The target was a PhzF family phenazine biosynthesis protein from a Verrucomicrobiota bacterium, possibly a single domain of it: MGKRTYEFVQLDVFTRTPLTGNPLAVFTDARGLSDGEMQALAREMNLSETTFILPRERATEARAGKQVRIFTVAEELPFAGHPTLGTALYLYNLRSDRGLKTTDEIVLDLKAGRIPVRFAADSEKSGP

The starting binder was an antibody Fv: VH: EVQLVESGGGLVQPGKSLKLSCEASGFTFSDYWMHWVRQAPGRGLESVAYILVDGKTTKYADAVKGRFTVSRDNAKNLLFLQMNILKSEDTAMYYCARAGLGLDYWGQGTMVTVSS VL: DIQMTQSPSSLPASLGDRVTINCQASQDIGRELNWYQQKPGKAPKLLIYYASLLADGVPSRFSGSGSGRDSSFTISSLESEDIGSYYCQQDYLGSFTFGPGTKLEIK

Computed backbone of the complex, before any changes:
Amino acid sequence: MGKRTYEFVQLDVFTRTPLTGNPLAVFTDARGLSDGEMQALAREMNLSETTFILPRERATEARAGKQVRIFTVAEELPFAGHPTLGTALYLYNLRSDRGLKTTDEIVLDLKAGRIPVRFAADSEKSGP
Amino acid sequence: EVQLVESGGGLVQPGKSLKLSCEASGFTFSDYWMHWVRQAPGRGLESVAYILVDGKTTKYADAVKGRFTVSRDNAKNLLFLQMNILKSEDTAMYYCARAGLGLDYWGQGTMVTVSS
Amino acid sequence: DIQMTQSPSSLPASLGDRVTINCQASQDIGRELNWYQQKPGKAPKLLIYYASLLADGVPSRFSGSGSGRDSSFTISSLESEDIGSYYCQQDYLGSFTFGPGTKLEIK
């Protein structure tokens, strides 16, 4: 039986005081995980929420956004603000680190629906 | 331009039914979950119901549970609220709203008056 | 169910004043709190989401802060177009509840 390895990052966004934040675990490529496995991992992380990014083909993501699932330790949520914003921020910064930053917007494709998240650019604001 | 237009309000007697509609344009309606929010005259805002993009996952305020049904037709960009067994306390302006990070777009509302 | 309260219920203020409205939840909701403005005779408009983030097109004189059970909303310098009612609203874990509102009036 082969081992499966799933990478994650832990974010502590929207806090000014260390150790008082609401940390978020983001599994950066969760393809191949079942619903039960995602719930079990969220339980093991024991954070308020854990998100799972499920990459799709480029054309689908350009149209619908990045697919993301959100779990608490107890259940899946179709939407929650903190994990949505934290995951979008991770993806926004990842684009910047790779030199692929072409828009001020990250679109997440959640179970509840599509959530566009806009970020302010340093020297330029796109018109709405 | 995002637009939400409610219709179907009016004067109705207690115990009767009414169906509200909300027509959406200027965005991909099937990508967004939707809310109904109401406001009794001179009163504050009250969440009534929401429905997710699958058209099946719904939630209702306790005051309307069992009497109201939210539904949507994604092909026609329509959101509905079926209101059965209406009571005088259901008298309100009814808004539809697009959901996400807050309720970012609202219609102008349609007035429902429940009076004998 | 999560109950929301707001204080004050009515707030007379003068143009140019700094205005603060408080919102309290019956339980810890983190930062899952939004603020809306409703001008007389109009539909509500989203101003702030996630406790402190400005919605698109909202002037920077509006701000929000807080977490847990206590949140606040501030207008740094009141303008005549800011008259109306202001509502906080929690959306913690798929629950949606509005506060009772604060009516902002010219003194």
């Amino acid at each position: 039986m082969g081992k499966r390895t799933y990478e994650f990052v832990q974010l502590d966004v929207f806090t000014r005081t260390p150790l008082t934040g609401n940390p978020l675990a983001v599994f950066t490529d969760a393809r191949g995980l079942s619903d039960g496995e995602m719930q079990a991992l969220a339980r093991e992380m024991n954070l308020s929420e854990t998100t799972f990014i499920l990459p799709r083909e480029r054309a689908t993501e350009a149209r619908a956004g990045k697919q993301v699932r959100i779990f608490t330790v107890a259940e899946e949520l179709p939407f929650a603000g903190h994990p949505t914003l934290g995951t979008a921020l991770y993806l926004y910064n990842l684009r910047s680190d790779r030199g692929l930053k072409t828009t001020d917007e990250i679109v997440l494709d959640l179970k509840a629906g599509r959530i566009p998240v806009r970020f302010a650019a340093d020297s330029e604001k796109s018109g709405p | 331009e995002v637009q939400l237009v409610e219709s179907g309000g009016g004067l109705v007697q207690p115990g009767k039914s009414l169906k509200l509609s909300c027509e959406a344009s200027g965005f991909t309606f099937s990508d967004y979950w939707m809310h109904w929010v109401r406001q009794a005259p001179g009163r504050g805002l009250e969440s009534v119901a929401y429905i997710l993009v699958d058209g099946k996952t719904t939630k209702y305020a306790d005051a309307v549970k069992g009497r109201f049904t939210v539904s949507r037709d994604n092909a026609k960009n329509l959101l509905f609220l079926q209101m059965n067994i209406l009571k005088s306390e259901d008298t309100a302006m009814y808004y539809c709203a697009r959901a996400g990070l807050g309720l970012d777009y609202w219609g102008q509302g349609t007035m429902v008056t429940v009076s004998s | 169910d999560i109950q929301m309260t707001q204080s004050p219920s009515s707030l007379p203020a003068s143009l140019g004043d700094r205005v603060t409205i408080n919102c309290q939840a019956s339980q810890d909701i983190g930062r899952e709190l939004n603020w809306y403005q409703q001008k007389p005779g109009k539909a509500p408009k989203l101003l702030i989401y996630y406790a402190s983030l400005l919605a698109d097109g909202v002037p920077s004189r509006f701000s929000g802060s807080g977490s847990g059970r206590d949140s606040s909303f501030t207008i740094s310098s009141l303008e005549s177009e800011d008259i109306g009612s202001y509502y906080c609203q929690q959306d913690y874990l798929g629950s949606f509840t509005f506060g009772p509102g604060t009516k902002l009036e010219i003194k």

The site combined target loop residues F14, P78, F79 and A112, a helix spanning G81 to L85, and a strand beginning at G113. VH D31 paired with target R114, while VH W33, VH L52, VH V53 and VH L101 covered the mostly nonpolar surface nearby. VL E32 and VL Y50 met the start of the helix.

All structures and binding effects described here were predicted by computation, and none was measured in a laboratory. Numbering is sequential along each chain, and binder residues always carry VH or VL.

The variant VH L52→I / VH L101→F was predicted to be strongly deleterious relative to the starting design. VH L52 had rested on target P78 and A112, and VH L101 on target F79, L85 and I115. Both replacements were hydrophobic, suggesting a problem of shape, but the variant could not be placed reliably on the target.

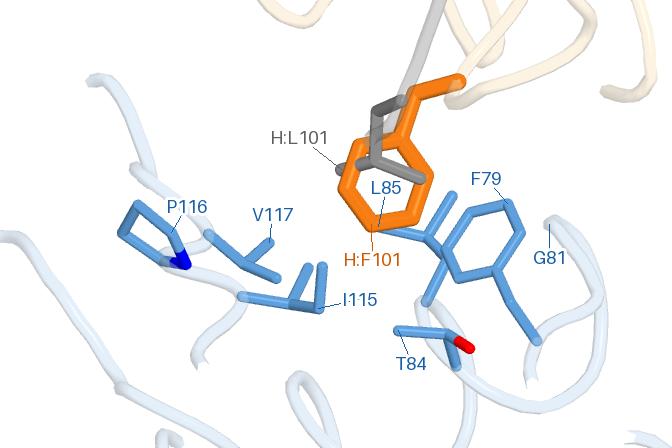
VH L101→F near target F79, L85 and I115, with the old side chain gray, the new one orange and target residues blue. In every panel, a dashed line is a polar contact in that particular model; the description keeps to bonds found in a majority of the models.

VH L52→F / VL Y49→R was also much less likely to bind, by the model, and was dropped. It put a ring where leucine had fitted against target P78 and A112, and a charge at a framework position with no consistent target contact. No dependable binding geometry emerged to separate these effects.

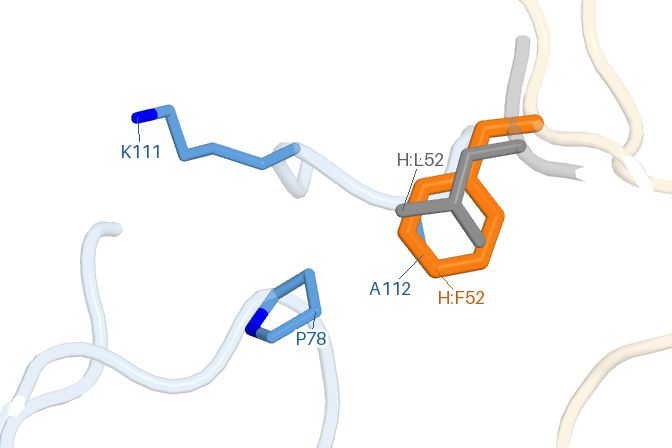
VH L52→F beside target P78, K111 and A112.

For VH G100→T / VL R31→K / VL S95→T, the predicted effect was positive, and this became the parent sequence. In CDR-H3, glycine had only grazed target F79 and I115, whereas threonine supplied a side chain that lay against target P116. VL K31 touched target F14 less than arginine had, and VL position 95 stayed out of contact. Elsewhere, VH Y32 met target R114 and VH V53 gained a backbone hydrogen bond to target A112, while VH W33 left target I115. No mutation could be credited individually.

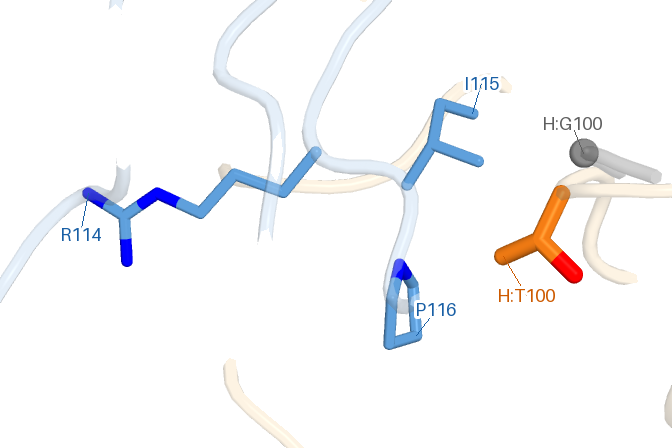
VH G100→T alongside target R114, I115 and P116.

VH W33→V / VH L101→N was computed to be highly unfavorable and was not kept. Valine removed the broad ring that had covered target F79 and A112, and asparagine put a polar amide where leucine had met target F79, L85 and I115. Lost hydrophobic burial was a plausible cause, though the complex was too uncertain to show it.

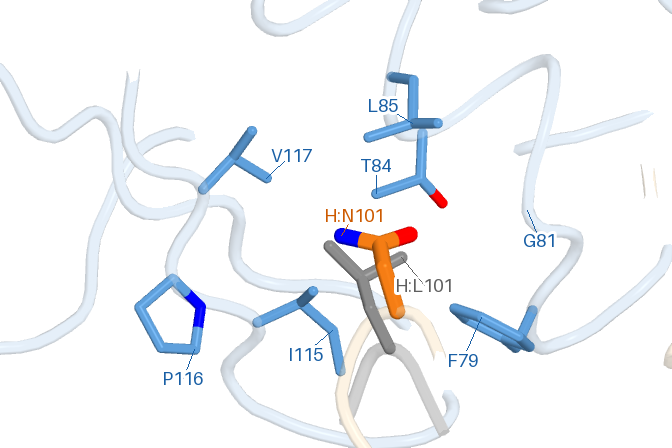
VH L101→N among target F79, T84, L85 and I115.

The combination VH L52→H / VL E32→Y / VL D56→E was predicted to weaken binding greatly. In the parent sequence, VL E32 hydrogen-bonded to the backbone of target G81 and H82, and VL D56 formed a salt bridge with target R118. A carboxylate suits the exposed amides at a helix's start, which tyrosine may have served poorly, but histidine also made VH position 52 more polar. The variant's placement remained unresolved.

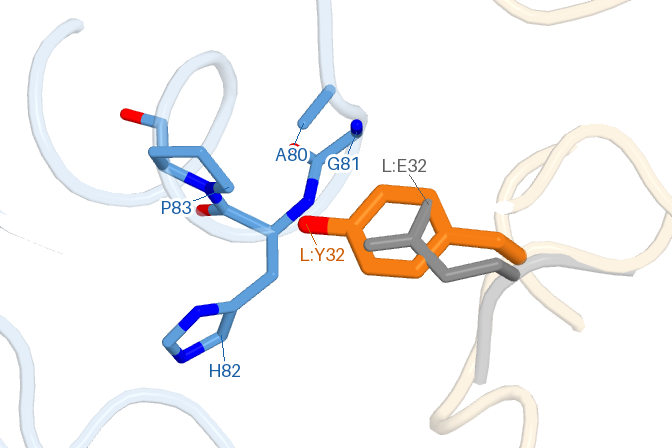
VL E32→Y, overlaid on the parent sequence's pose, near target A80, G81, H82 and P83.

VL L53→F / VL L93→V was predicted to be beneficial, and both mutations were carried forward. VL L53 in CDR-L2 had contacted target L85 and P128, and phenylalanine extended that coverage to target F14 and G127. VL V93 gave up leucine's marginal contact with target E49 and L77. The wider reach of the ring seemed the likelier explanation, although it was not tested alone.

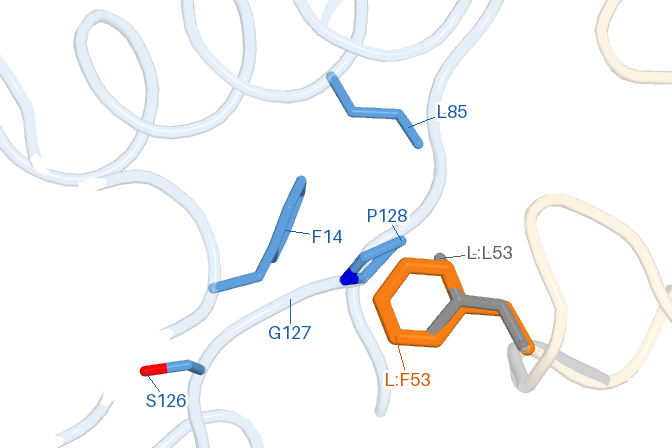
VL L53→F with target F14, L85, G127 and P128.

With VH Y32→M / VH T100→I / VL Y50→E, the predicted effect was strongly negative. The original VH residues had touched target R114 and P116, respectively, and VL Y50 had spanned target F14, G81, H82 and L85. Exchanging that ring for a charge probably suited this largely nonpolar patch badly, but no trustworthy complex was available to check.

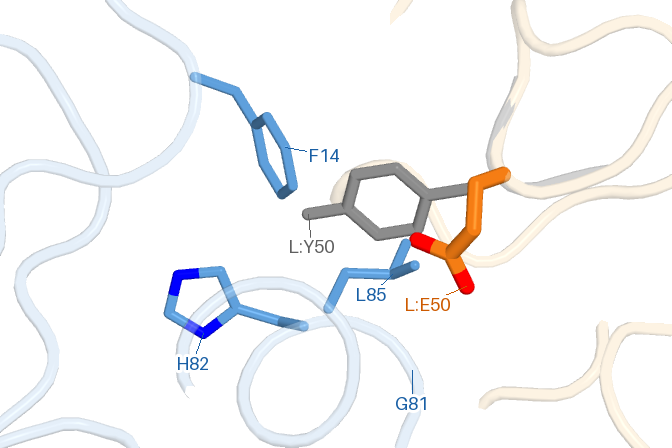
VL Y50→E, superimposed on the parent sequence's pose, near target F14, G81, H82 and L85.

VH Y32→F / VL Y92→H was computed to be favorable and became the parent sequence. Without its hydroxyl, the CDR-H1 ring lay against target P116 instead of R114, a reasonable pairing since aromatic rings stack well on proline. VL position 92 made no lasting contact before or after. VL Y50 regained a hydrogen bond to target H82 seen in the starting design, while VL E32 came close to the like-charged target E49. These mixed changes did not identify a single cause.

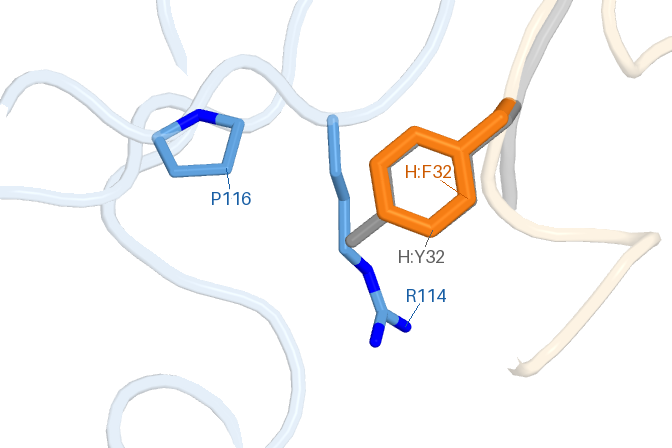
VH Y32→F next to target R114 and P116.

VH D31→E / VH T100→M was less likely to bind, by the model, so the parent sequence stood. Glutamate preserved the salt bridge, backbone hydrogen bond and packing with target R114, and methionine still touched target P116. The contacts did not explain the decline, though longer, more flexible side chains may have cost more to order.

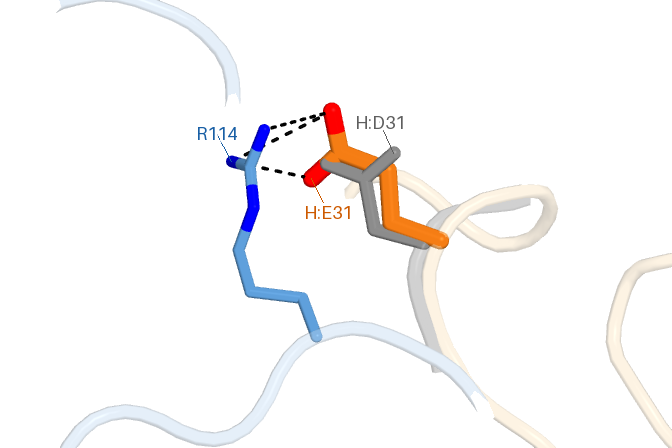
VH D31→E beside target R114.

VL E32→D / VL Y49→I / VL F53→W was predicted to be severely deleterious. The shorter aspartate kept the hydrogen bond to the target H82 backbone but lost target G81. Tryptophan retained target L85 while trading F14, G127 and P128 for F119 and S126, and VL I49 remained peripheral. A new contact between VH L101 and target T84, and relief from the nearby charge of target E49, apparently did not compensate.

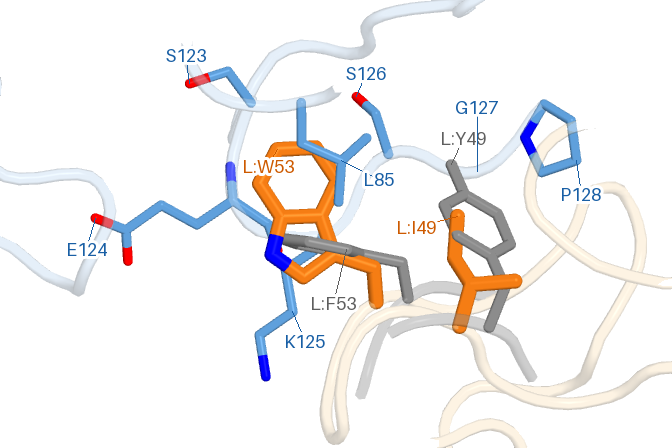
VL F53→W / VL Y49→I near target L85 and the stretch from S123 to P128.

For VH D31→L / VH L52→G, binding was predicted to weaken sharply. Leucine could not reproduce aspartate's salt bridge to target R114, and glycine had no side chain to cover target P78 and A112. Either loss could have mattered, and the model found no convincing arrangement for the complex.

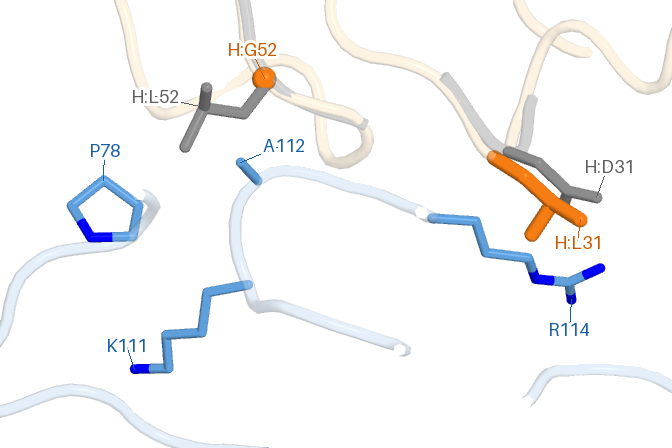
VH D31→L / VH L52→G, overlaid on the parent sequence's pose, with target P78, K111, A112 and R114.

The pair VL Y49→F / VL Y50→R was computed to be very unfavorable. VL F49 settled against target L85, which tyrosine had only brushed. Arginine kept target L85 and the hydrogen bond to H82, but lost F14 and G81. VL E32 also lost its hold on the backbone of target G81 and H82, suggesting that the original tyrosines helped seat the light chain on the helix.

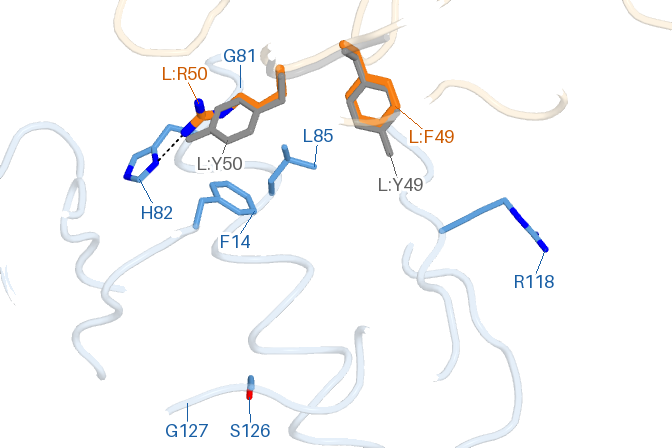
VL Y50→R / VL Y49→F around target F14, G81, H82 and L85.

VH L52→W / VH L101→I was far less likely to bind, by the model. Tryptophan kept target P78 and A112 and added K111, while isoleucine reached the same target F79, L85 and I115 as leucine had. Across the interface, VL F53 lost target F14. These modest changes did not account well for so large an effect, though altered bulk and branching may have disturbed the fit.

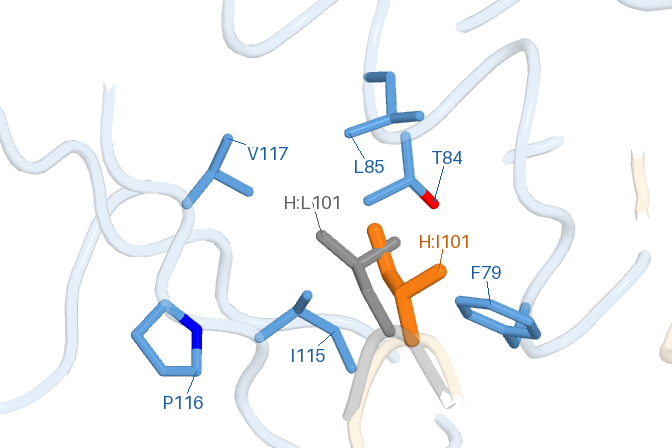
VH L101→I among target F79, L85, I115 and V117.

The predicted effect of VH D31→E / VL Y50→R / VL L54→K was large and negative. Glutamate again maintained the interactions with target R114. Arginine touched target F14 and L85 but left G81 and H82, and lysine lost the backbone hydrogen bond and packing that VL L54 had made with target K125. VH L101 also parted from target L85, and VL K31 from the target F14 backbone, consistent with a wider loosening.

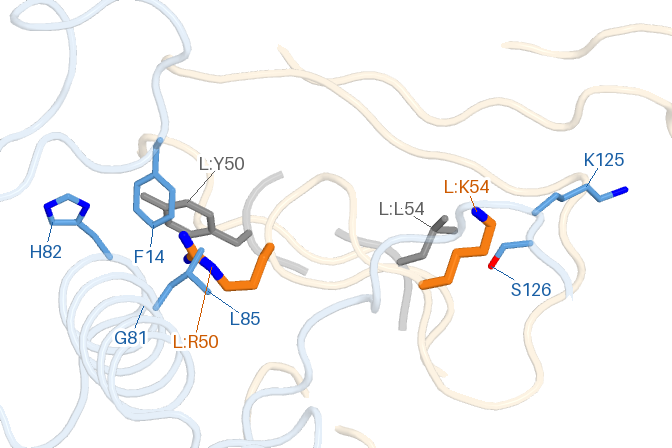
VL Y50→R / VL L54→K with target F14, H82, L85 and K125.

VH V53→T / VL F53→L was predicted to weaken binding and was not adopted. Threonine kept the backbone pairing with target A112 and added a side-chain hydrogen bond, but lost valine's packing against target A112 and G113. The restored leucine only skimmed target L85 and G127, leaving F14 and P128. This supported the value of the phenylalanine without isolating it.

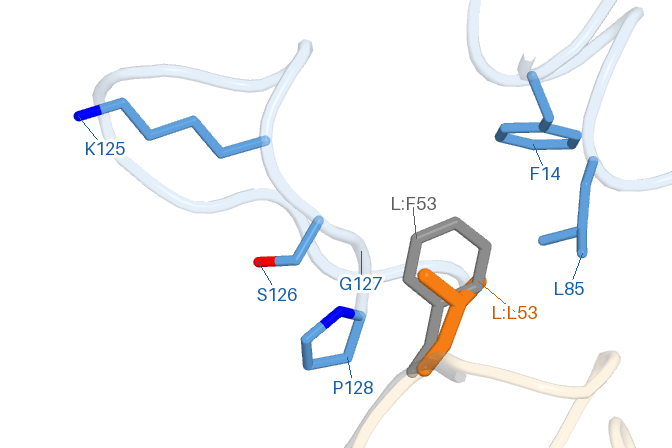
VL F53→L near target F14, L85, G127 and P128.

The best design carried VH Y32→F / VH G100→T / VL R31→K / VL L53→F / VL Y92→H / VL L93→V / VL S95→T. By the model, it was much more likely to bind than the starting design, and its interface was predicted with confidence.

Its sequence was: VH: EVQLVESGGGLVQPGKSLKLSCEASGFTFSDFWMHWVRQAPGRGLESVAYILVDGKTTKYADAVKGRFTVSRDNAKNLLFLQMNILKSEDTAMYYCARATLGLDYWGQGTMVTVSS VL: DIQMTQSPSSLPASLGDRVTINCQASQDIGKELNWYQQKPGKAPKLLIYYASFLADGVPSRFSGSGSGRDSSFTISSLESEDIGSYYCQQDHVGTFTFGPGTKLEIK

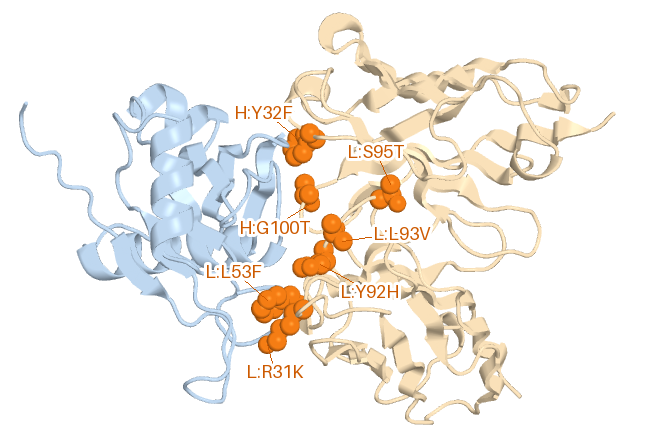
The whole final complex, with the target pale blue, the binder pale orange and side chains that differ from the start as orange spheres.

Overall, the predictions favored closely fitted hydrophobic side chains flanked by polar anchors. On the heavy chain, that meant VH W33 and VH L101 around target F79, VH L52 and VH V53 around target A112, compact VH T100 and aromatic VH F32 at target P116, and acidic VH D31 opposite target R114. On the light chain, they favored the reach of VL E32 to the helix backbone, the ring of VL Y50 over target G81 and H82, and VL F53 spanning target F14, L85 and P128. VL K31 and VL L54 added hydrogen bonds to the target backbone at F14 and K125.

The predictions argued against reshaping VH L52 or VH L101, shrinking VH W33, enlarging VH T100, replacing VH D31 or VL E32, putting a charge at VL Y50, or changing the size of VL F53. Because every variant combined mutations, each of these preferences remained an inference.